A minibinder at the strand edge of LptC

The starting design is a 69-residue minibinder that lays its first strand alongside a strand of its target, pairing backbone to backbone. The target is the LPS export ABC transporter periplasmic protein LptC from unclassified Elusimicrobiota, or possibly one domain of it. All structures and binding effects here are computational predictions, not experimental measurements.

Target sequence: MGLKQYKLLILFLLFILSCNTNSINNVEKTQDNTPSPPEQVLNKFSAYGTKEGKKIWYLTAEKAYVYESKNIALLEKFNVKFFKTDKNTNLPTNQISSVIKSNKGEMDIGKNDFHTIGKTTVITADNEILECEDLKYVDREKKIFTDSSVVITRKDSVIKGKGLEATPDLSSVIVKNNRVEIKK

Starting design: SEKERVEAIVEKIAKEAAANGLDAILLSGERDGYTRYVVRIYRELKNDAADDYPGKRKLLKIIRLEAKN

Predicted complex (target, then binder):
């Protein structure tokens, strides 16, 4: 029973640790006075965090420049999917609640934070659209933030402002210095 | 395929972490005909803050795997 499962888990983990590990140290390859090159350059990058074995978000990028020793990945053409939470279980589902897209960004691998660099869109499952010039996701707060100008387009209204704090699915939104325009 | 087999191992690690009350962050990417996988396993530190301060995560383990594409 439990002791055999524990032993199998430990043996399995030890076996995996004997597989090829490539902590690529780019310091030995770099020249003396240049900025450090990335430790890895990866194509078709993906990352996801879990809660009780279920994905809470899923990030993909066409290319990642990884500085693993600094817990940083610089991303090109990246996309983050957030998943809906089941109200009864309080666990993520496979249903997408929103998608964040940008041509450039940065991931903090240690904190699981991300921020976009340049034009950013957020599209929710309810077809609300946020547009801004940069966006930061803070994982410990489960919120997105920007100090830039924002436009939120909804079915019957447009909200414009400068500064935003929201949930990624835009179900809770605070827009600073806002103006609301009703669609006709 | 080797990639499918390694991805099954990665998924099994994440499921075993969840069975032990742990969370995982899984990263992957391709380089030079290989796919690299990194699994970071965390214990979430509980806090009493009612306003969803999740507290810090304690990193317990980093597992690295590689598969030929």
């Amino acid at each position: 029973m439990g002791l055999k499962q524990y032993k199998l888990l430990i043996l399995f983990l030890l076996f995996i640790l004997s597989c090829n590990t490539n902590s690529i140290n780019n310091v030995e390859k770099t020249q003396d006075n240049t900025p450090s090159p990335p430790e890895q350059v990866l194509n078709k990058f993906s990352a996801y965090g879990t809660k009780e074995g279920k994905k809470i978000w899923y990030l993909t990028a066409e290319k990642a420049y990884v500085y693993e020793s600094k817990n940083i990945a610089l991303l090109e053409k990246f996309n983050v999917k957030f998943f809906k939470t089941d109200k009864n279980t309080n666990l993520p589902t496979n249903q997408i609640s929103s998608v964040i897209k940008s041509n450039k960004g940065e991931m903090d691998i240690g904190k699981n934070d991300f921020h976009t660099i340049g034009k950013t869109t957020v599209i929710t499952a309810d077809n609300e659209i946020l547009e801004c010039e940069d966006l930061k996701y803070v994982d410990r707060e489960k919120k997105i933030f920007t100090d830039s100008s924002v436009v939120i387009t909804r079915k019957d209204s447009v909200i414009k402002g400068k500064g935003l704090e929201a949930t990624p699915d835009l179900s809770s939104v605070i827009v600073k210095n806002n103006r609301v325009e009703i669609k006709k | 395929s080797e990639k499918e087999r390694v991805e099954a191992i990665v998924e099994k690690i994440a499921k075993e972490a969840a069975a032990n009350g742990l969370d995982a962050i899984l990263l992957s990417g391709e380089r030079d005909g290989y796919t690299r996988y990194v699994v970071r396993i965390y214990r979430e530190l509980k806090n009493d803050a009612a306003d969803d301060y999740p507290g810090k995560r304690k990193l317990l383990k980093i597992i690295r795997l590689e598969a030929k594409n």

Binder A24, L26, S28 and E30 make backbone hydrogen bonds with target T50, Y48, S46 and N43, respectively, while binder L27 rests against target F45, A47 and I109. Residues below are the binder's unless marked as the target's. Each candidate is compared with the baseline, the best design so far.

Q: What does S28E do in the first strand?

A: Predicted binding is unchanged. Glutamate loses serine's side-chain hydrogen bond to target S46 but keeps the backbone pairing, suggesting that the side-chain bond is dispensable.

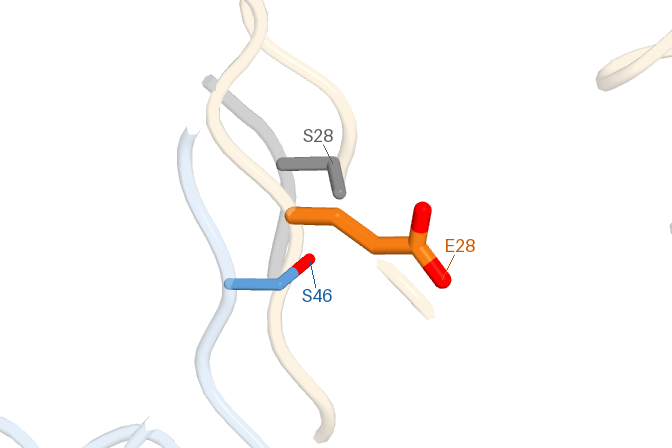
S28E beside target S46, with the old side chain gray, the new one orange and the target's residues blue. These views use one predicted model apiece and draw its polar contacts as dashes; the text follows the consensus of the predictions, so the two can differ.

Q: How do L27Y and R40V fare together?

A: They come out level in the prediction. Tyrosine keeps leucine's hydrophobic contacts and adds a hydrogen bond to target E68, while V40, in the second strand, loses arginine's contact with target I109. Gain and loss may cancel.

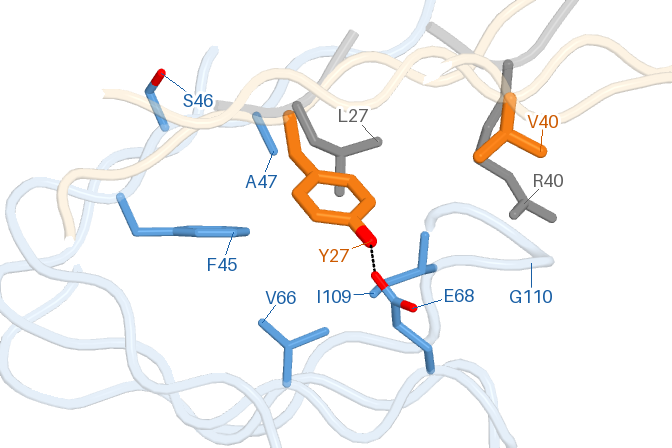
L27Y and R40V near target F45, A47, E68 and I109.

Q: What about E30S with R40N?

A: Predicted binding is reduced. S30 still pairs with target N43 but no longer lies against target K44, and N40 only grazes target I109. The binder shifts, and R64 loses its salt bridge to target E68. The shorter side chains may lack the necessary reach.

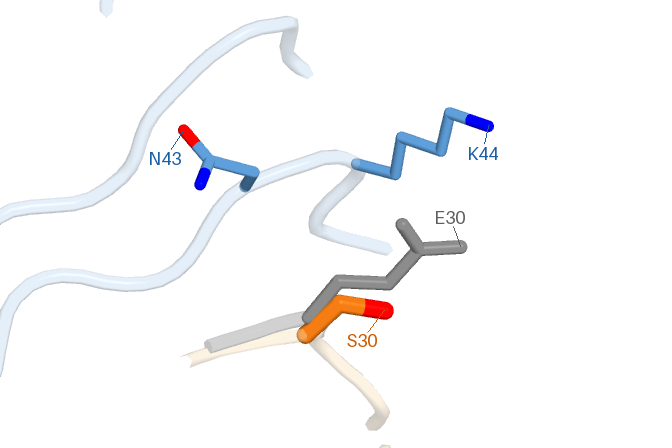
E30S beside target N43 and K44.

Q: What follows from A24I and S28D, both in the first strand?

A: This candidate is predicted to bind far better and becomes the baseline. I24 keeps alanine's backbone hydrogen bonds and adds a branched hydrophobic side chain against target T50. D28 bonds to target S46 as serine does. The added packing is a plausible cause, but the pose also shifts and neither substitution is tested alone.

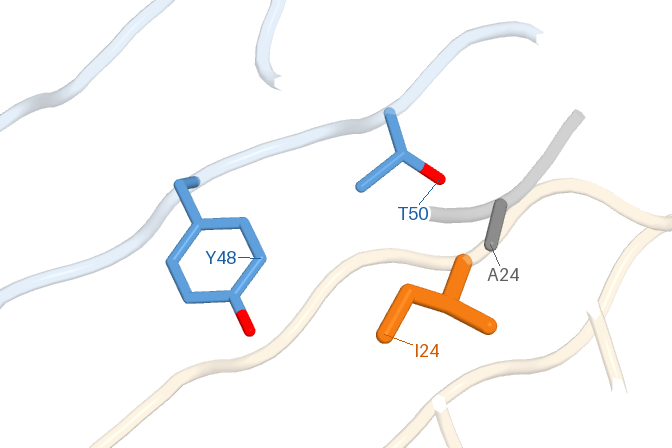
A24I beside target Y48 and T50.

Q: How does the design respond to E16P and D28P?

A: The predicted effect is strongly negative. In the baseline, E16 in the first helix touches target L13 and D28 pairs with target S46; with the prolines, the binder cannot be placed reliably. Proline lacks the backbone NH that helices and paired strands use, so either substitution could be responsible.

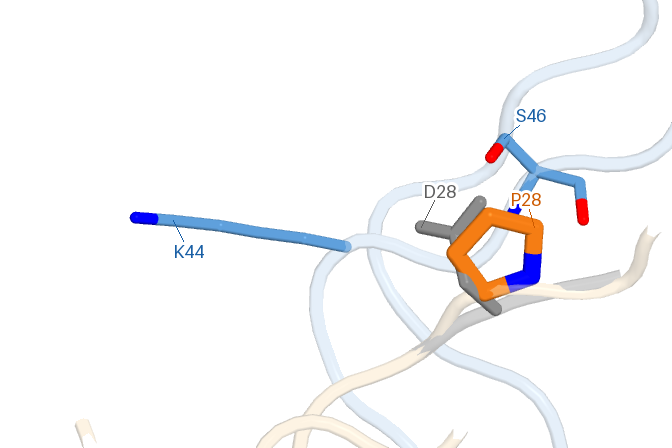
D28P with target K44 and S46.

Q: What do R57V and I63N do in the third strand?

A: They are predicted to weaken binding. Valine cannot replace arginine's salt bridge to target D139, which may explain the decline. Position 63 has no lasting target contact either way, though a polar asparagine could unsettle the binder's own strand.

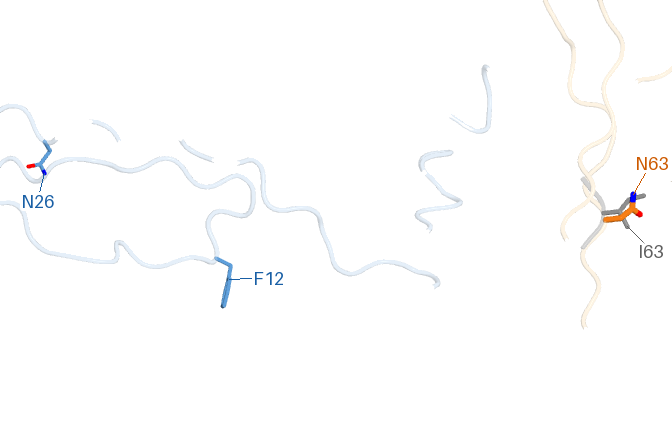
I63N with target F12 and N26.

Q: What happens with I25Q alone?

A: Predicted binding stays about the same. In the first strand, isoleucine lies against target W57 and N112, whereas glutamine hydrogen-bonds to target N112 and the backbone of target I109. This looks like an even trade of packing for polar bonds.

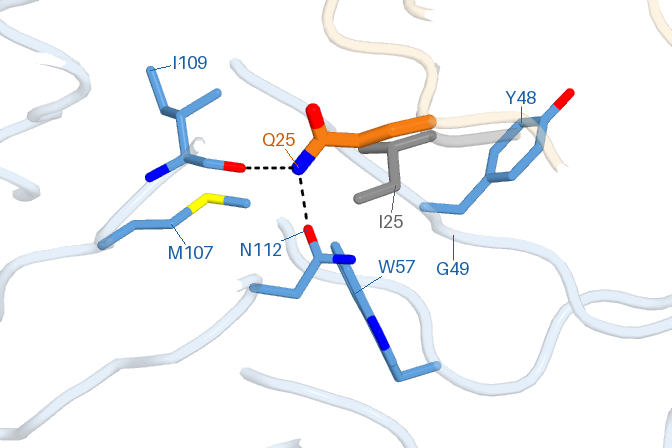
I25Q among target W57, I109 and N112.

Q: Does K58R alter the prediction?

A: The predicted effect is neutral. Both side chains are positive, and neither engages the target from this third-strand position. Hydrogen bonds appear elsewhere, from R40 to target N71 and from R57 to the backbone of target G110, without evident benefit.

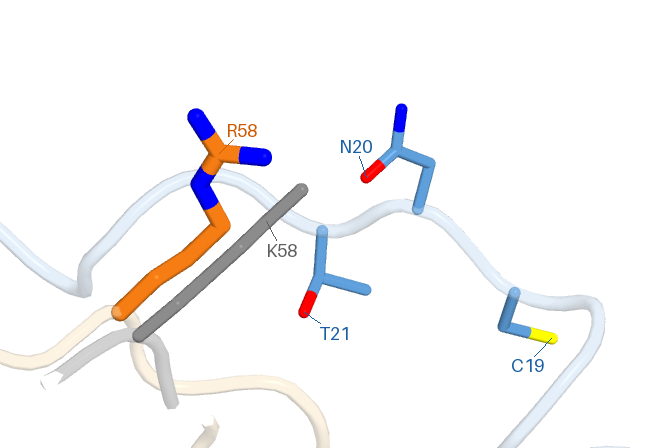
K58R with target C19, N20 and T21.

Q: How do the acidic substitutions Y53D and K61E fare?

A: Predicted binding is unchanged. Loop position 53 exchanges tyrosine's packing against target R140 for a salt bridge to it, and position 61 in the third strand moves from target I16 to target I10. The new charge pair may simply replace what the ring provides.

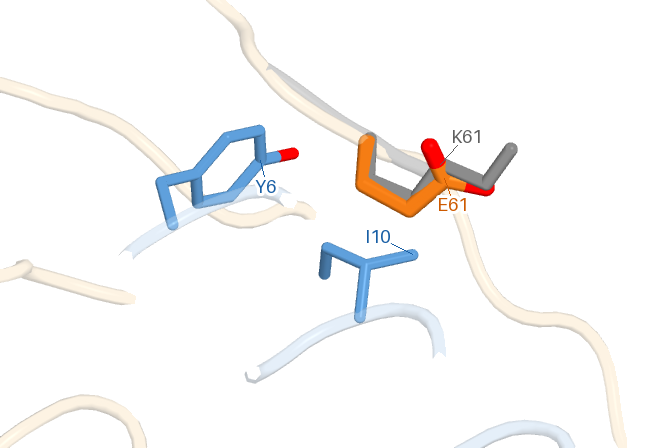
K61E near target Y6 and I10, with the old binder laid onto the new pose.

Q: What comes of I9W with L65R?

A: The candidate is predicted to bind about as well as the baseline. These positions, in the first helix and third strand, hold no steady target contact before or after, so the added bulk and charge apparently find no partner.

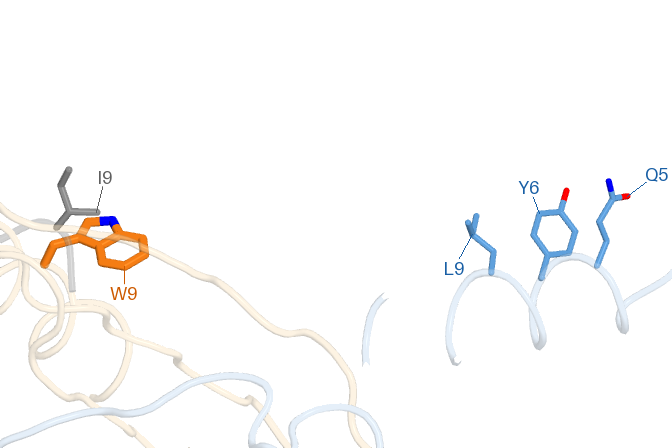
I9W with target Q5, Y6 and L9.

Q: And E2N with Y53L?

A: The prediction shows no clear change. Position 2 in the first helix stays off the interface, and leucine gives up tyrosine's contact with target R140. That loop contact seems to contribute little.

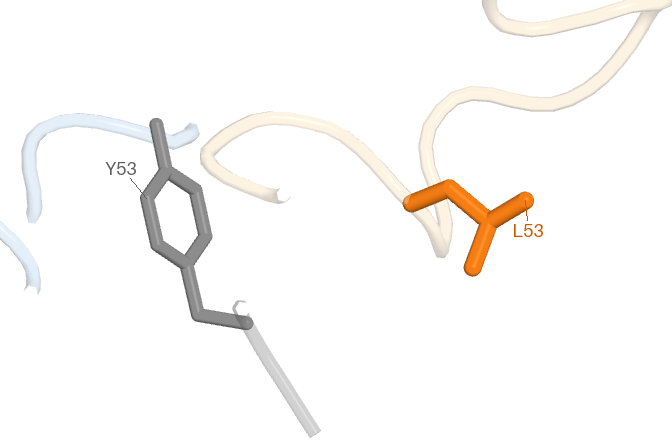
Y53L, with the old binder laid onto the new pose and no target residue close enough to draw.

Q: What does I25T do?

A: Predicted binding is improved, and T25 joins the baseline. Threonine loses isoleucine's contact with target W57 but both packs against target N112 and hydrogen-bonds to it. Since glutamine also bonds there without a gain, the advantage probably lies in combining a hydroxyl with a compact, branched shape that suits a strand.

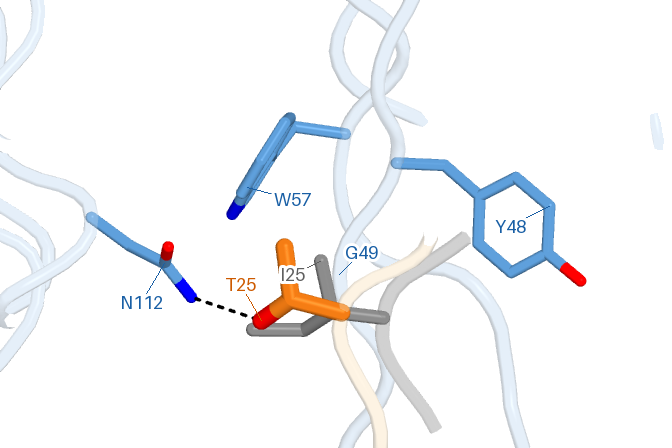
I25T among target Y48, G49, W57 and N112.

Q: How do K12E and D28Q compare with that baseline?

A: They come out level in the prediction. E12, in the first helix, gains contact with target I10, while L27 loses contact with target M107. Q28 drops the side-chain bond to target S46 and keeps the backbone pairing, which again appears sufficient.

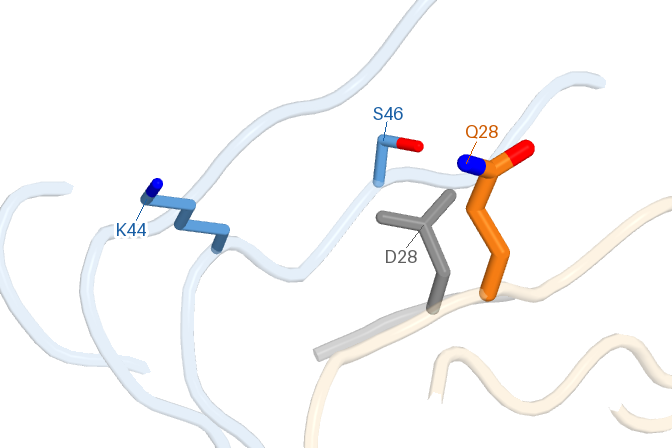
D28Q beside target K44 and S46.

Q: What is the effect of D23L with R36N?

A: The pair comes out far behind in the prediction. D23, in the first strand, touches target T50 and K51 and hydrogen-bonds to the backbone of target E52; leucine merely brushes target T50. R36, in the second strand, packs against and bonds to target Q40; the shorter asparagine only skims target L42. E44 also loses its salt bridge to target K51. The original residues plausibly secure opposite ends of the paired strand, though their shares cannot be separated.

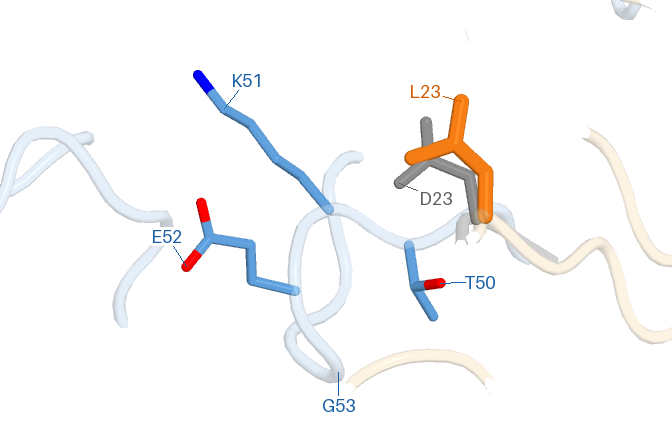
D23L beside target T50, K51, E52 and G53.

Q: What do I9L and E16T do in the first helix?

A: Predicted binding is unchanged. Position 9 still lacks a steady partner, and position 16 moves from target L13 to target F12. This helix contact seems tolerant of rearrangement.

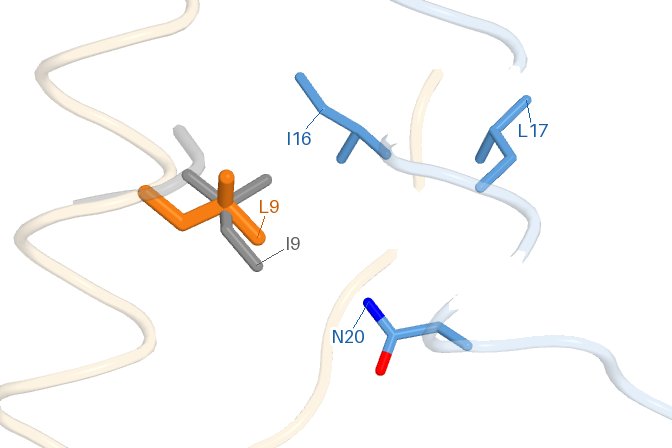
I9L with target I16, L17 and N20.

Q: How does E44R fare alongside G55Y?

A: The predicted effect is neutral. Reversing the charge at position 44, in the second strand, swaps a salt bridge with target K51 for one with target E52, so either sign finds a partner. Loop residue Y55, like glycine, hardly reaches target R140, and it only grazes target K142.

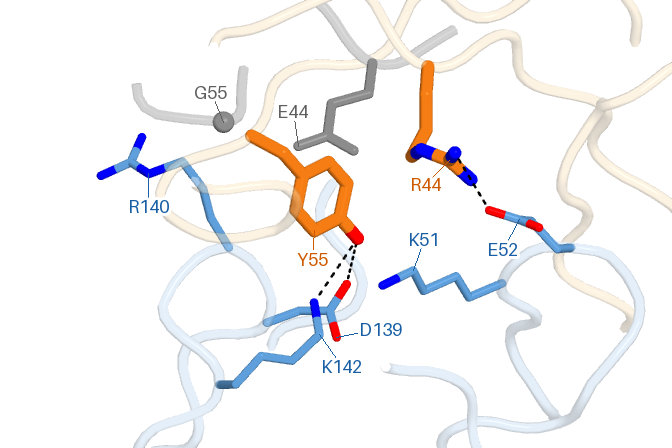
E44R and G55Y with target K51, E52, R140 and K142.

Q: What results from D28E with K56G?

A: The pair is predicted to strengthen binding, and both substitutions are kept. E28 retains only the backbone pairing with target S46, and G56 lightly touches target R140, where lysine has no steady contact. These contacts do not explain the gain. Glycine may free the loop or remove an unfavorable positive charge, but no candidate isolates it.

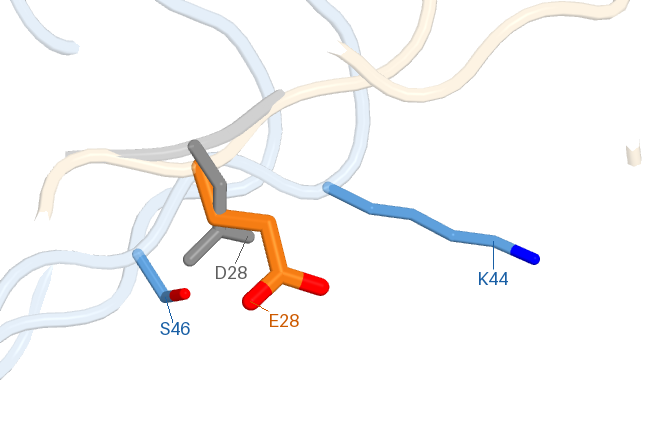
D28E beside target K44 and S46.

The best design overall carries A24I, I25T, S28E and K56G relative to the start. It is predicted to bind far better than the starting design, with a confidently modelled interface.

Final design: SEKERVEAIVEKIAKEAAANGLDITLLEGERDGYTRYVVRIYRELKNDAADDYPGGRKLLKIIRLEAKN

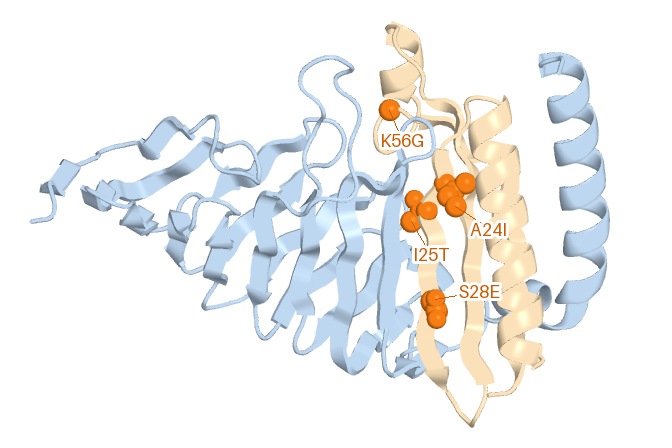
The final complex, with the target pale blue, the binder pale orange and side chains that differ from the start as orange spheres.

The predictions favor an intact binder strand whose positions 24, 26, 28 and 30 pair with target T50, Y48, S46 and N43. Along it they favor small, polar threonine at 25 against target N112, and probably a branched hydrophobic residue at 24. Leucines at 26 and 27 cover target Y48 and the hydrophobic patch of target F45, A47, M107 and I109. Position 28 accepts several polar side chains.

Around that strand, the predictions favor keeping aspartate at 23, glutamate at 30 and long, positive arginines at 36 and 57, although this evidence comes from paired substitutions. They argue against proline in the paired strand or first helix, and against replacing those charged residues with short or nonpolar ones. An extra hydrogen bond or salt bridge at the periphery does not by itself ensure better predicted binding.